# Mutations in a minibinder against a PadR-like regulator

The target is a predicted transcriptional regulator of the PadR-like family from Methanobrevibacter.

Target sequence: MAMFRRKKNVDQLSKKIMRHCSNGLTHIIILWIISKEKIHGYGIMKKLDEFFSSCNPTEYNKTNSSKIYPILRKLEKTGIIKGEWGVSNNKSVKYYSLTEEGEILLKSFKSEFAHLINSPLWLSFIEDMSDNEMHKVENDEKCN

Starting binder sequence: DIEYYTRRAQEALERVERLLARGADIDELDRAVDDFGRALEELISAIMNSDNPSVSDFRSLFGFYMQLFMIYLFVKSQQ

The predicted pose of the binder on its target:
């Protein structure tokens, strides 16, 4: 009873945290998408759907314009992204790119994340938690 | 506003960190992590409702989500 109860509680907590993460990760992933190419809002939505469906196909929630455009407006007002009007399919659309401040912000996050995922402790942790031994196949050559 | 919710998120994170340091059980951690996640949702709402958020506010927000992701991986490792 207690062991099954604790395992069920861990699973419930894990799913709850993932939902919290996905609510905030959208802002970061939008910046990353915009850093890769000049892109309009519909294109961002499409890439977000692709990203989240590939990462979590069983719990995927479809992205919609009611969530994305308020984020884009706030990021633009804050000076993190900038918009330029152009034409797509004979319609006026706004294309986005990072400002200098947006590039600095994303670079800061990337640096923190790179420190985390490249630390020996983190790599040992991931290896211990992984069912797959990708470290042996892709990134580590044995001395023998 | 934003400063208030940033402080609340920091306090919630510090509670999680204290529980982790003393090896608290999963049920205590569950409550503290839920509070942290909810504080982050409130912070997002405060930023979205503000007329004048700063780049620093987004930097703090991203830092908090990095920490929440680390907590997720720890909890996932208990399965």
């Amino acid at each position: 009873m207690a062991m099954f109860r604790r395992k069920k509680n861990v699973d419930q907590l894990s799913k709850k945290i993932m939902r919290h993460c996905s609510n905030g990760l959208t802002h970061i992933i939008i910046l990353w998408i915009i850093s890769k190419e000049k892109i309009h809002g519909y294109g961002i939505m499409k890439k977000l759907d692709e990203f989240f469906s590939s990462c979590n196909p069983t719990e995927y929630n479809k992205t919609n314009s009611s969530k994305i455009y308020p984020i884009l407006r706030k990021l633009e007002k804050t000076g993190i992204i900038k918009g330029e009007w152009g034409v797509s399919n004979n319609k006026s659309v706004k294309y986005y790119s990072l400002t200098e401040e947006g590039e600095i912000l994303l670079k800061s996050f990337k640096s923190e994340f790179a420190h985390l995922i490249n630390s020996p402790l983190w790599l040992s942790f991931i290896e211990d938690m992984s069912d797959n031994e990708m470290h042996k196949v892709e990134n580590d050559e044995k001395c023998n | 506003d934003i400063e208030y919710y940033t402080r609340r998120a920091q306090e919630a994170l510090e509670r999680v960190e204290r529980l982790l340091a003393r090896g608290a059980d999963i049920d205590e951690l569950d409550r503290a992590v839920d509070d942290f996640g909810r504080a982050l949702e409130e912070l997002i709402s405060a930023i979205m409702n503000s007329d004048n958020p700063s780049v620093s506010d987004f930097r703090s927000l991203f830092g908090f989500y990095m920490q929440l992701f680390m907590i997720y991986l720890f909890v996932k490792s208990q399965q």

All structures and binding effects described here are computed, not measured.

## Round 1: Ser77→Tyr

The starting binder is the first reference, the design against which mutations are judged. Its Ser77, late in helix 3, only grazes target Phe125. Where Ser77→Tyr is made, the binder's predicted affinity is preserved. The tyrosine rests against Phe125, but this added contact appears to be worth little, and the reference keeps serine.

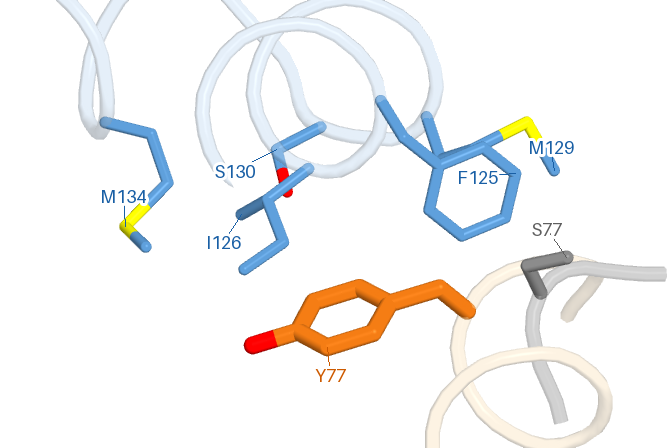
Ser77→Tyr near target Phe125, Ile126 and Met129, with the old side chain in gray, the new in orange and target residues in blue. These views use one predicted model apiece and draw its polar contacts as dashes; the description keeps to bonds found in a majority of the models.

## Round 2: Arg59→Ala/Leu68→Pro

In helix 3, binder Arg59 lies against target Leu105, and binder Leu68 against target Ile17, His20 and Cys21. There is reason to expect that Arg59→Ala/Leu68→Pro makes binding weaker. Both replacements keep only marginal contact. Lost packing and proline's tendency to disrupt helices are plausible causes, although the two mutations cannot be separated. Neither is kept.

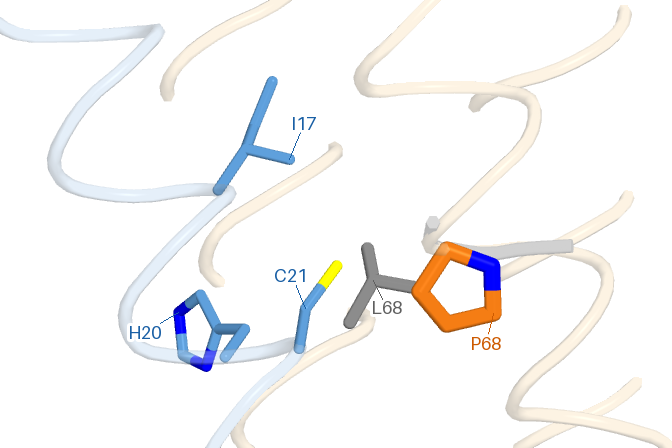
Leu68→Pro beside target Ile17, His20 and Cys21.

## Round 3: Arg59→Phe

Binder Arg59, the neighbour of target Leu105, now changes alone. What Arg59→Phe does, in the prediction, is sharply reduce binding. The complex cannot be modelled reliably, so no contacts are available to explain the loss. Arginine stays.

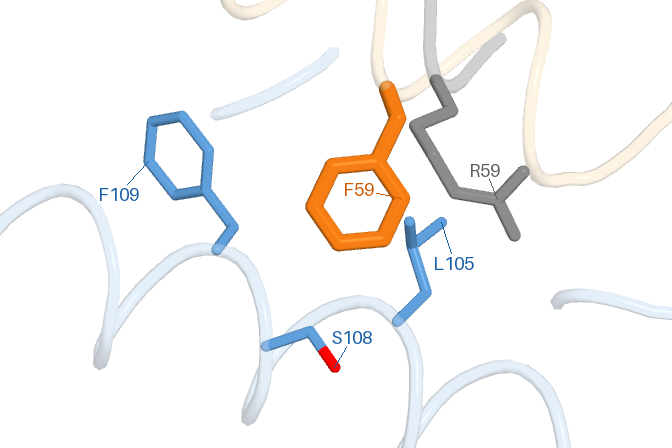
Arg59→Phe with target Leu105, Ser108 and Phe109.

## Round 4: Phe58→His

Binder Phe58, early in helix 3, sits among target Leu75, Thr78 and Ile80. Where Phe58→His is made, predicted affinity falls steeply. Histidine retains Ile80 and reaches target Leu105 but gives up Leu75 and Thr78. A smaller, more polar ring probably suits this largely hydrophobic patch poorly, and the reference is unchanged.

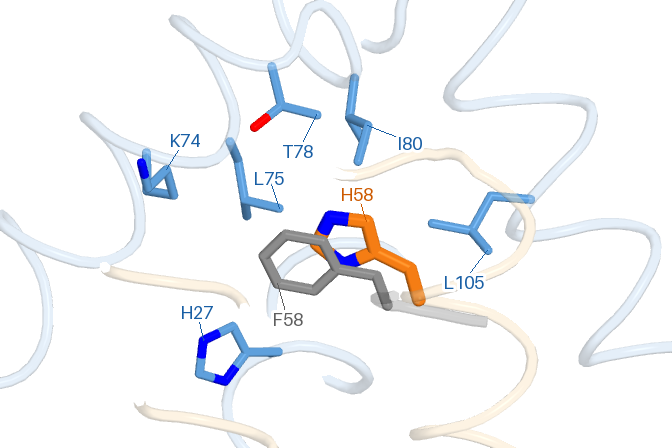
Phe58→His among target Leu75, Thr78, Ile80 and Leu105.

## Round 5: Met66→Leu

Midway along helix 3, binder Met66 contacts target Phe109, Glu112 and Phe113. There is reason to expect that Met66→Leu makes binding stronger. Leucine packs against Glu112 and Phe113 without finding a new partner, so the contacts do not explain the gain; its lower flexibility may help. This design becomes the reference.

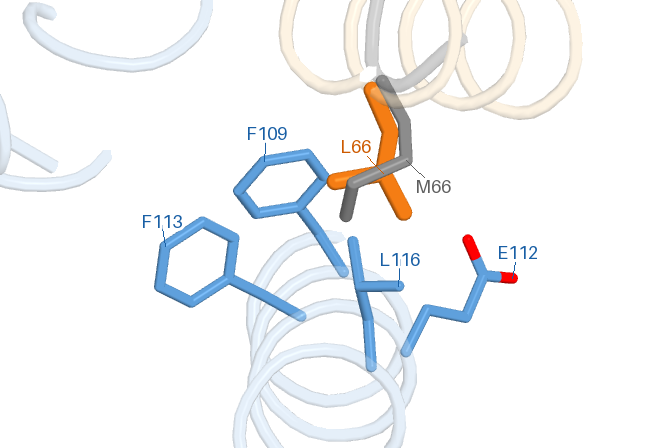
Met66→Leu facing target Phe109, Glu112, Phe113 and Leu116.

## Round 6: Phe62→Tyr/Gln79→Ser

Binder Phe62, in helix 3, is surrounded by target His27, Ile28, Leu31, Leu105 and Phe109. The binder's terminal Gln79 touches target Val10 and hydrogen-bonds to target Asp11. The computed effect of Phe62→Tyr/Gln79→Ser is to boost binding.

Tyrosine keeps all the ring's partners and serine keeps Val10, while the bond to Asp11 disappears, as does one from binder Glu41 to target Asn23. These changes do not account for the improvement, and neither mutation can be credited alone. Both are carried forward.

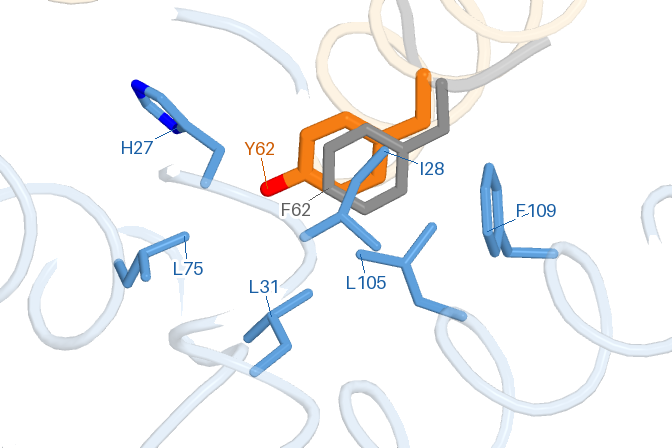
Phe62→Tyr among target His27, Ile28, Leu31, Leu105 and Phe109.

## Round 7: Gly37→Val/Met48→Gln

In helix 2, binder Gly37 scarcely reaches target His20, whereas binder Met48 lies across target Pro70, Ile71 and Lys74. Where Gly37→Val/Met48→Gln is made, modelled affinity slips. Valine now meets His20, and glutamine trades methionine's packing for a hydrogen bond to the Pro70 backbone. The lost nonpolar contact may outweigh these additions, though valine, a poor helix former, could share the blame. The pair is dropped.

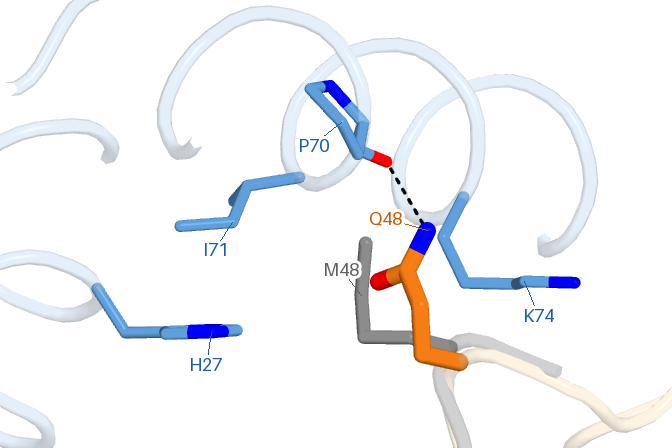
Met48→Gln near target His27, Pro70, Ile71 and Lys74.

## Round 8: Phe58→Val

In the reference, binder Phe58 still covers target Leu75, Thr78 and Ile80. There is reason to expect that Phe58→Val makes binding much weaker. Valine loses these partners and merely brushes target Phe109. Taken with the histidine result, this suggests that the site needs bulk as well as hydrophobicity. Phenylalanine is retained.

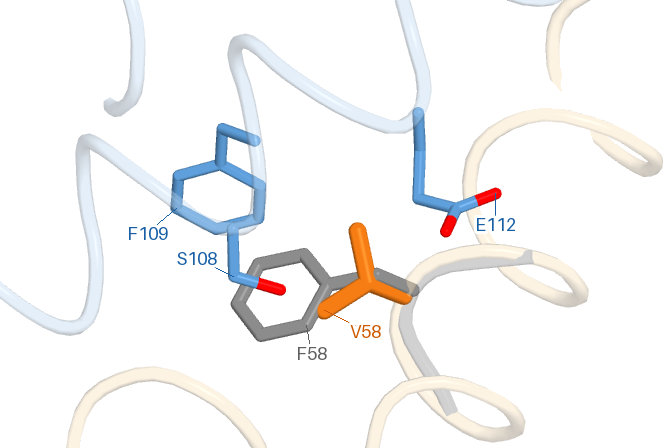
Phe58→Val, with the old binder overlaid on the new pose, near target Ser108, Phe109 and Glu112.

## Round 9: Ile26→Leu/Ile44→Leu/Pro53→Ala

In helix 2, binder Ile26 touches target Asn9 and Val10, and binder Ile44 touches target Asn23. Pro53, in the binder's following loop, rests on target Lys74. What Ile26→Leu/Ile44→Leu/Pro53→Ala does is raise predicted affinity.

Leu26 keeps Val10, Leu44 adds target His27, and Ala53 makes only faint contact. Elsewhere, binder Tyr62 gains a hydrogen bond to His27, binder Ile47 a backbone hydrogen bond to Lys74, and binder Asp51 a salt bridge to target Lys77. The binder may settle more favorably as a whole, but no single mutation can be named as the cause. All three enter the reference.

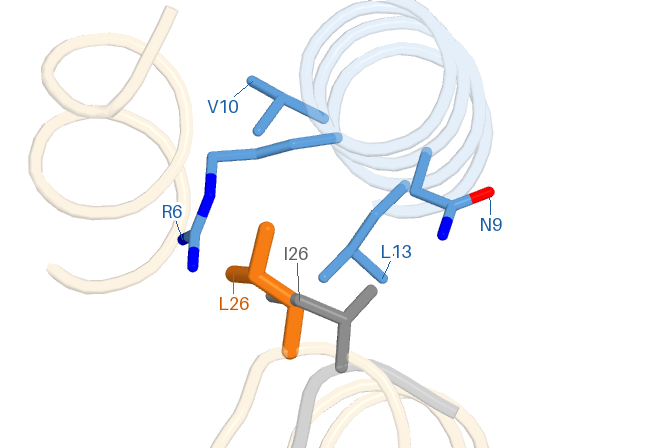
Ile26→Leu beside target Arg6, Asn9, Val10 and Leu13.

## Round 10: Met48→Asp/Arg59→Ala

Binder Met48 contacts target Pro70, Ile71 and Lys74, and binder Arg59 contacts target Leu105. Where Met48→Asp/Arg59→Ala is made, computed affinity declines. Aspartate only skims target His27 and Lys74, forming no salt bridge, and alanine hardly reaches Leu105. Shortening either side chain could be responsible, since each loses its packing. The reference stands.

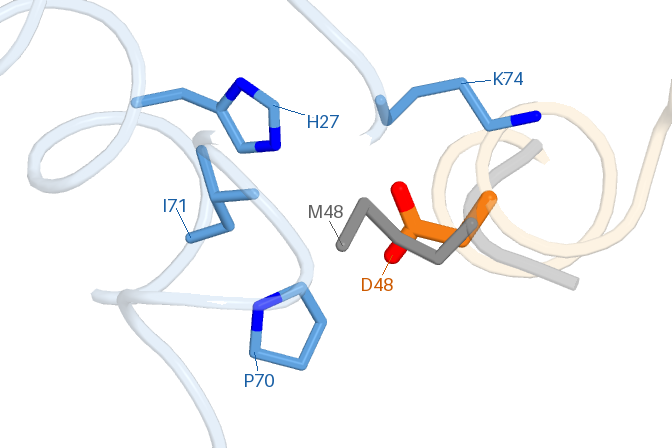
Met48→Asp near target His27, Pro70, Ile71 and Lys74.

## Round 11: Tyr65→Asn/Leu66→Ser

Binder Tyr65 lies on target Cys21 and Gly24, and binder Leu66 on target Phe109, Glu112, Phe113 and Leu116. There is reason to expect that Tyr65→Asn/Leu66→Ser makes binding neither stronger nor weaker. Asparagine keeps the tyrosine's partners, but serine makes little contact, and binder Tyr62 loses both its hydrogen bond to target His27 and its packing with Phe109. The contacts leave this tolerance unexplained. Neither mutation is adopted.

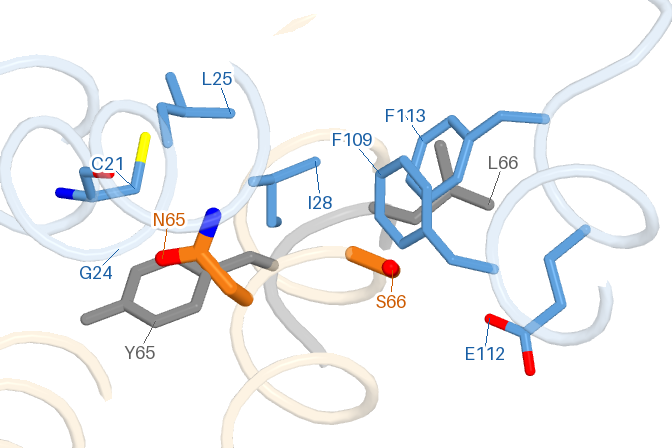
Tyr65→Asn/Leu66→Ser with target Cys21, Gly24, Phe109, Glu112 and Phe113.

## Round 12: Ile47→Val/Val75→Ile

Binder Ile47 forms a backbone hydrogen bond to target Lys74, while binder Val75, late in helix 3, meets target Leu13, Ser14 and Ile17. In essence, Ile47→Val/Val75→Ile leaves predicted binding as it was. The backbone bond survives, and Ile75 holds Leu13 and Ile17 but not Ser14. These conservative exchanges seem to preserve what matters, and the reference remains the same.

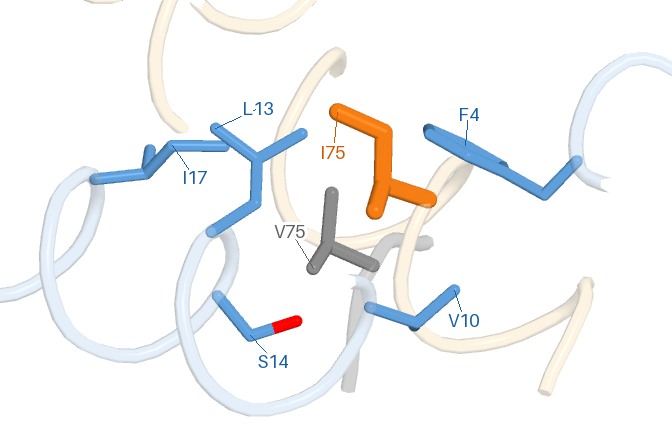
Val75→Ile beside target Val10, Leu13, Ser14 and Ile17.

## Round 13: Val33→Leu/Tyr62→Ile/Ser77→Leu

Binder Val33 and Ser77 touch target Ile17 and Phe125, respectively. Binder Tyr62 hydrogen-bonds to target His27 within its hydrophobic cluster. Where Val33→Leu/Tyr62→Ile/Ser77→Leu is made, predicted affinity drops sharply.

Ile62 loses target His27 and Leu31, Leu33 barely meets Ile17, and Leu77 adds target Leu121. Removal of the aromatic ring is a likely cause, though the other mutations may contribute. None is kept.

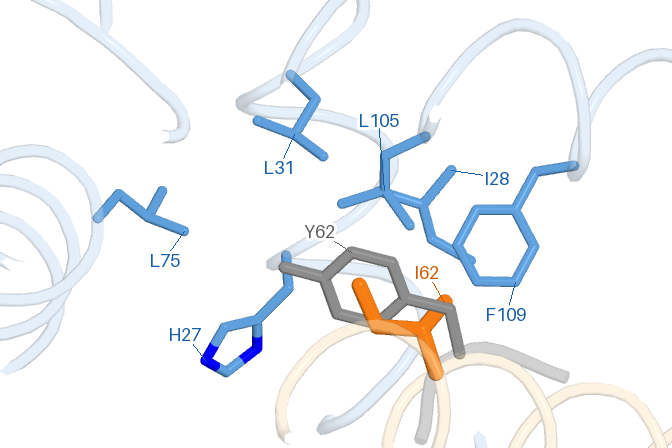
Tyr62→Ile among target His27, Ile28, Leu31, Leu105 and Phe109.

## Round 14: Tyr62→Gln/Met70→Leu/Tyr72→Trp

Binder Tyr62 spans from target His27, Ile28 and Leu31 to Leu105 and Phe109. Further along helix 3, binder Met70 touches target Leu116 and Trp122, and binder Tyr72 touches target Ser14, Ile17 and Met18. There is reason to expect that Tyr62→Gln/Met70→Leu/Tyr72→Trp weakens binding.

Gln62 retains only Leu105 and Phe109, and Leu70 loses Trp122. Trp72 keeps its neighbours and adds a hydrogen bond to Ser14, apparently too little to offset the lost packing. The set is discarded.

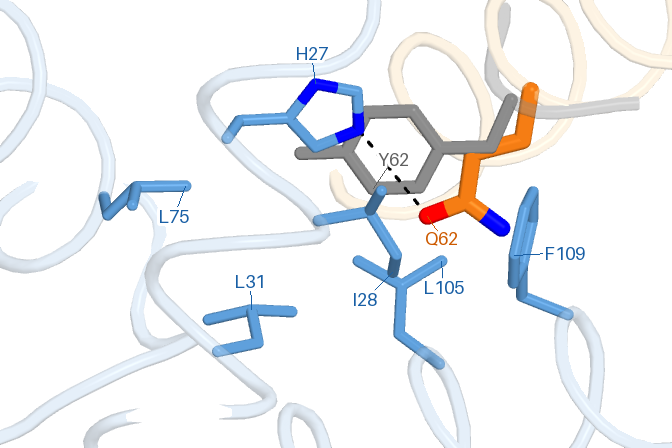
Tyr62→Gln among target His27, Ile28, Leu31, Leu105 and Phe109.

## Round 15: Ala53→Leu

Ala53, in the binder's loop, lies just within reach of target Lys74 and Thr78. What Ala53→Leu does, as modelled, is reduce binding. Leucine packs against Lys74, but the backbone hydrogen bond from binder Ile47 to that lysine is lost. The larger side chain may disturb the local fit, and alanine stays.

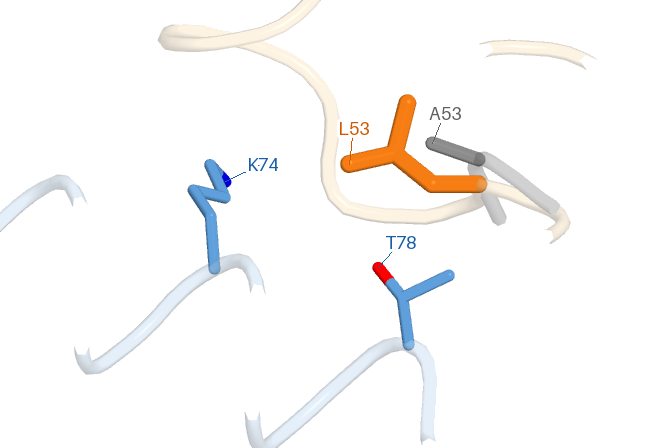
Ala53→Leu next to target Lys74 and Thr78.

## Round 16: Tyr62→Phe/Leu66→Phe/Ser79→Gln

Binder Tyr62 hydrogen-bonds to target His27, binder Leu66 contacts target Phe109, Glu112, Phe113 and Leu116, and binder Ser79 touches target Val10. Where Tyr62→Phe/Leu66→Phe/Ser79→Gln is made, expected affinity slips.

Phe62 keeps the ring's packing but lacks the hydroxyl for the bond, Phe66 loses Phe109, and Gln79 still meets Val10. The decline is consistent with undoing the pair from round 6, although added bulk at position 66 may also count. The reference is retained.

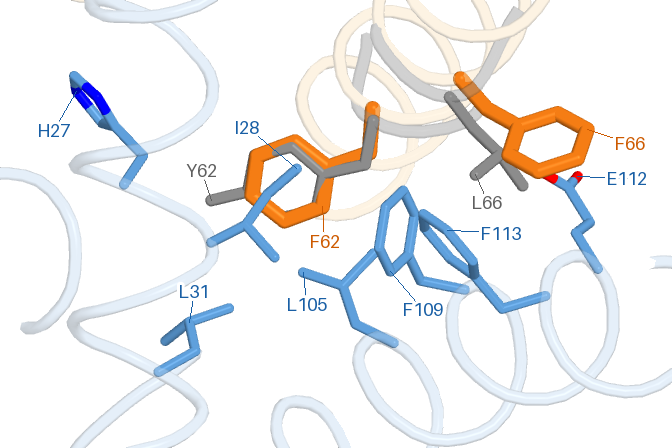
Tyr62→Phe/Leu66→Phe with target His27, Ile28, Phe109, Glu112 and Phe113.

## What the target wants from a binder

The best design is that of round 9, which carries Ile26→Leu/Ile44→Leu/Pro53→Ala/Phe62→Tyr/Met66→Leu/Gln79→Ser. It is predicted to bind far better than the starting binder, and its interface is modelled with confidence.

Final binder sequence: DIEYYTRRAQEALERVERLLARGADLDELDRAVDDFGRALEELLSAIMNSDNASVSDFRSLYGFYLQLFMIYLFVKSQS

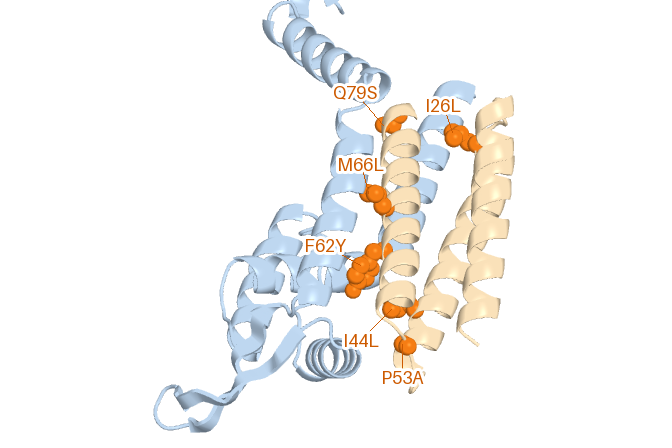
The final complex, with the target in pale blue, the binder in pale orange and side chains that differ from the start as orange spheres.

The predictions favor a broad hydrophobic face on binder helix 3, supported by helix 2. The clearest requirement is a large nonpolar ring at binder position 58, against target Leu75, Thr78 and Ile80; histidine and valine are both very costly there. Position 62 appears to want an aromatic ring too, preferably tyrosine, which can hydrogen-bond to target His27, though this evidence comes only from combined mutations.

Elsewhere on the binder, the predictions prefer leucine to methionine at 66, although serine is tolerated alongside Asn65. They prefer arginine to phenylalanine at 59 and alanine to leucine at 53. Leu26, Leu44 and Ser79 belong to favorable combinations, and the long nonpolar Met48 seems worth keeping. Positions 47, 75 and 77 accept some variation without benefit.

The changes to avoid are those that shrink the aromatic anchors and, less certainly, those that make position 48 polar, shorten Arg59 or put proline into helix 3. An added contact alone is no assurance of better predicted binding.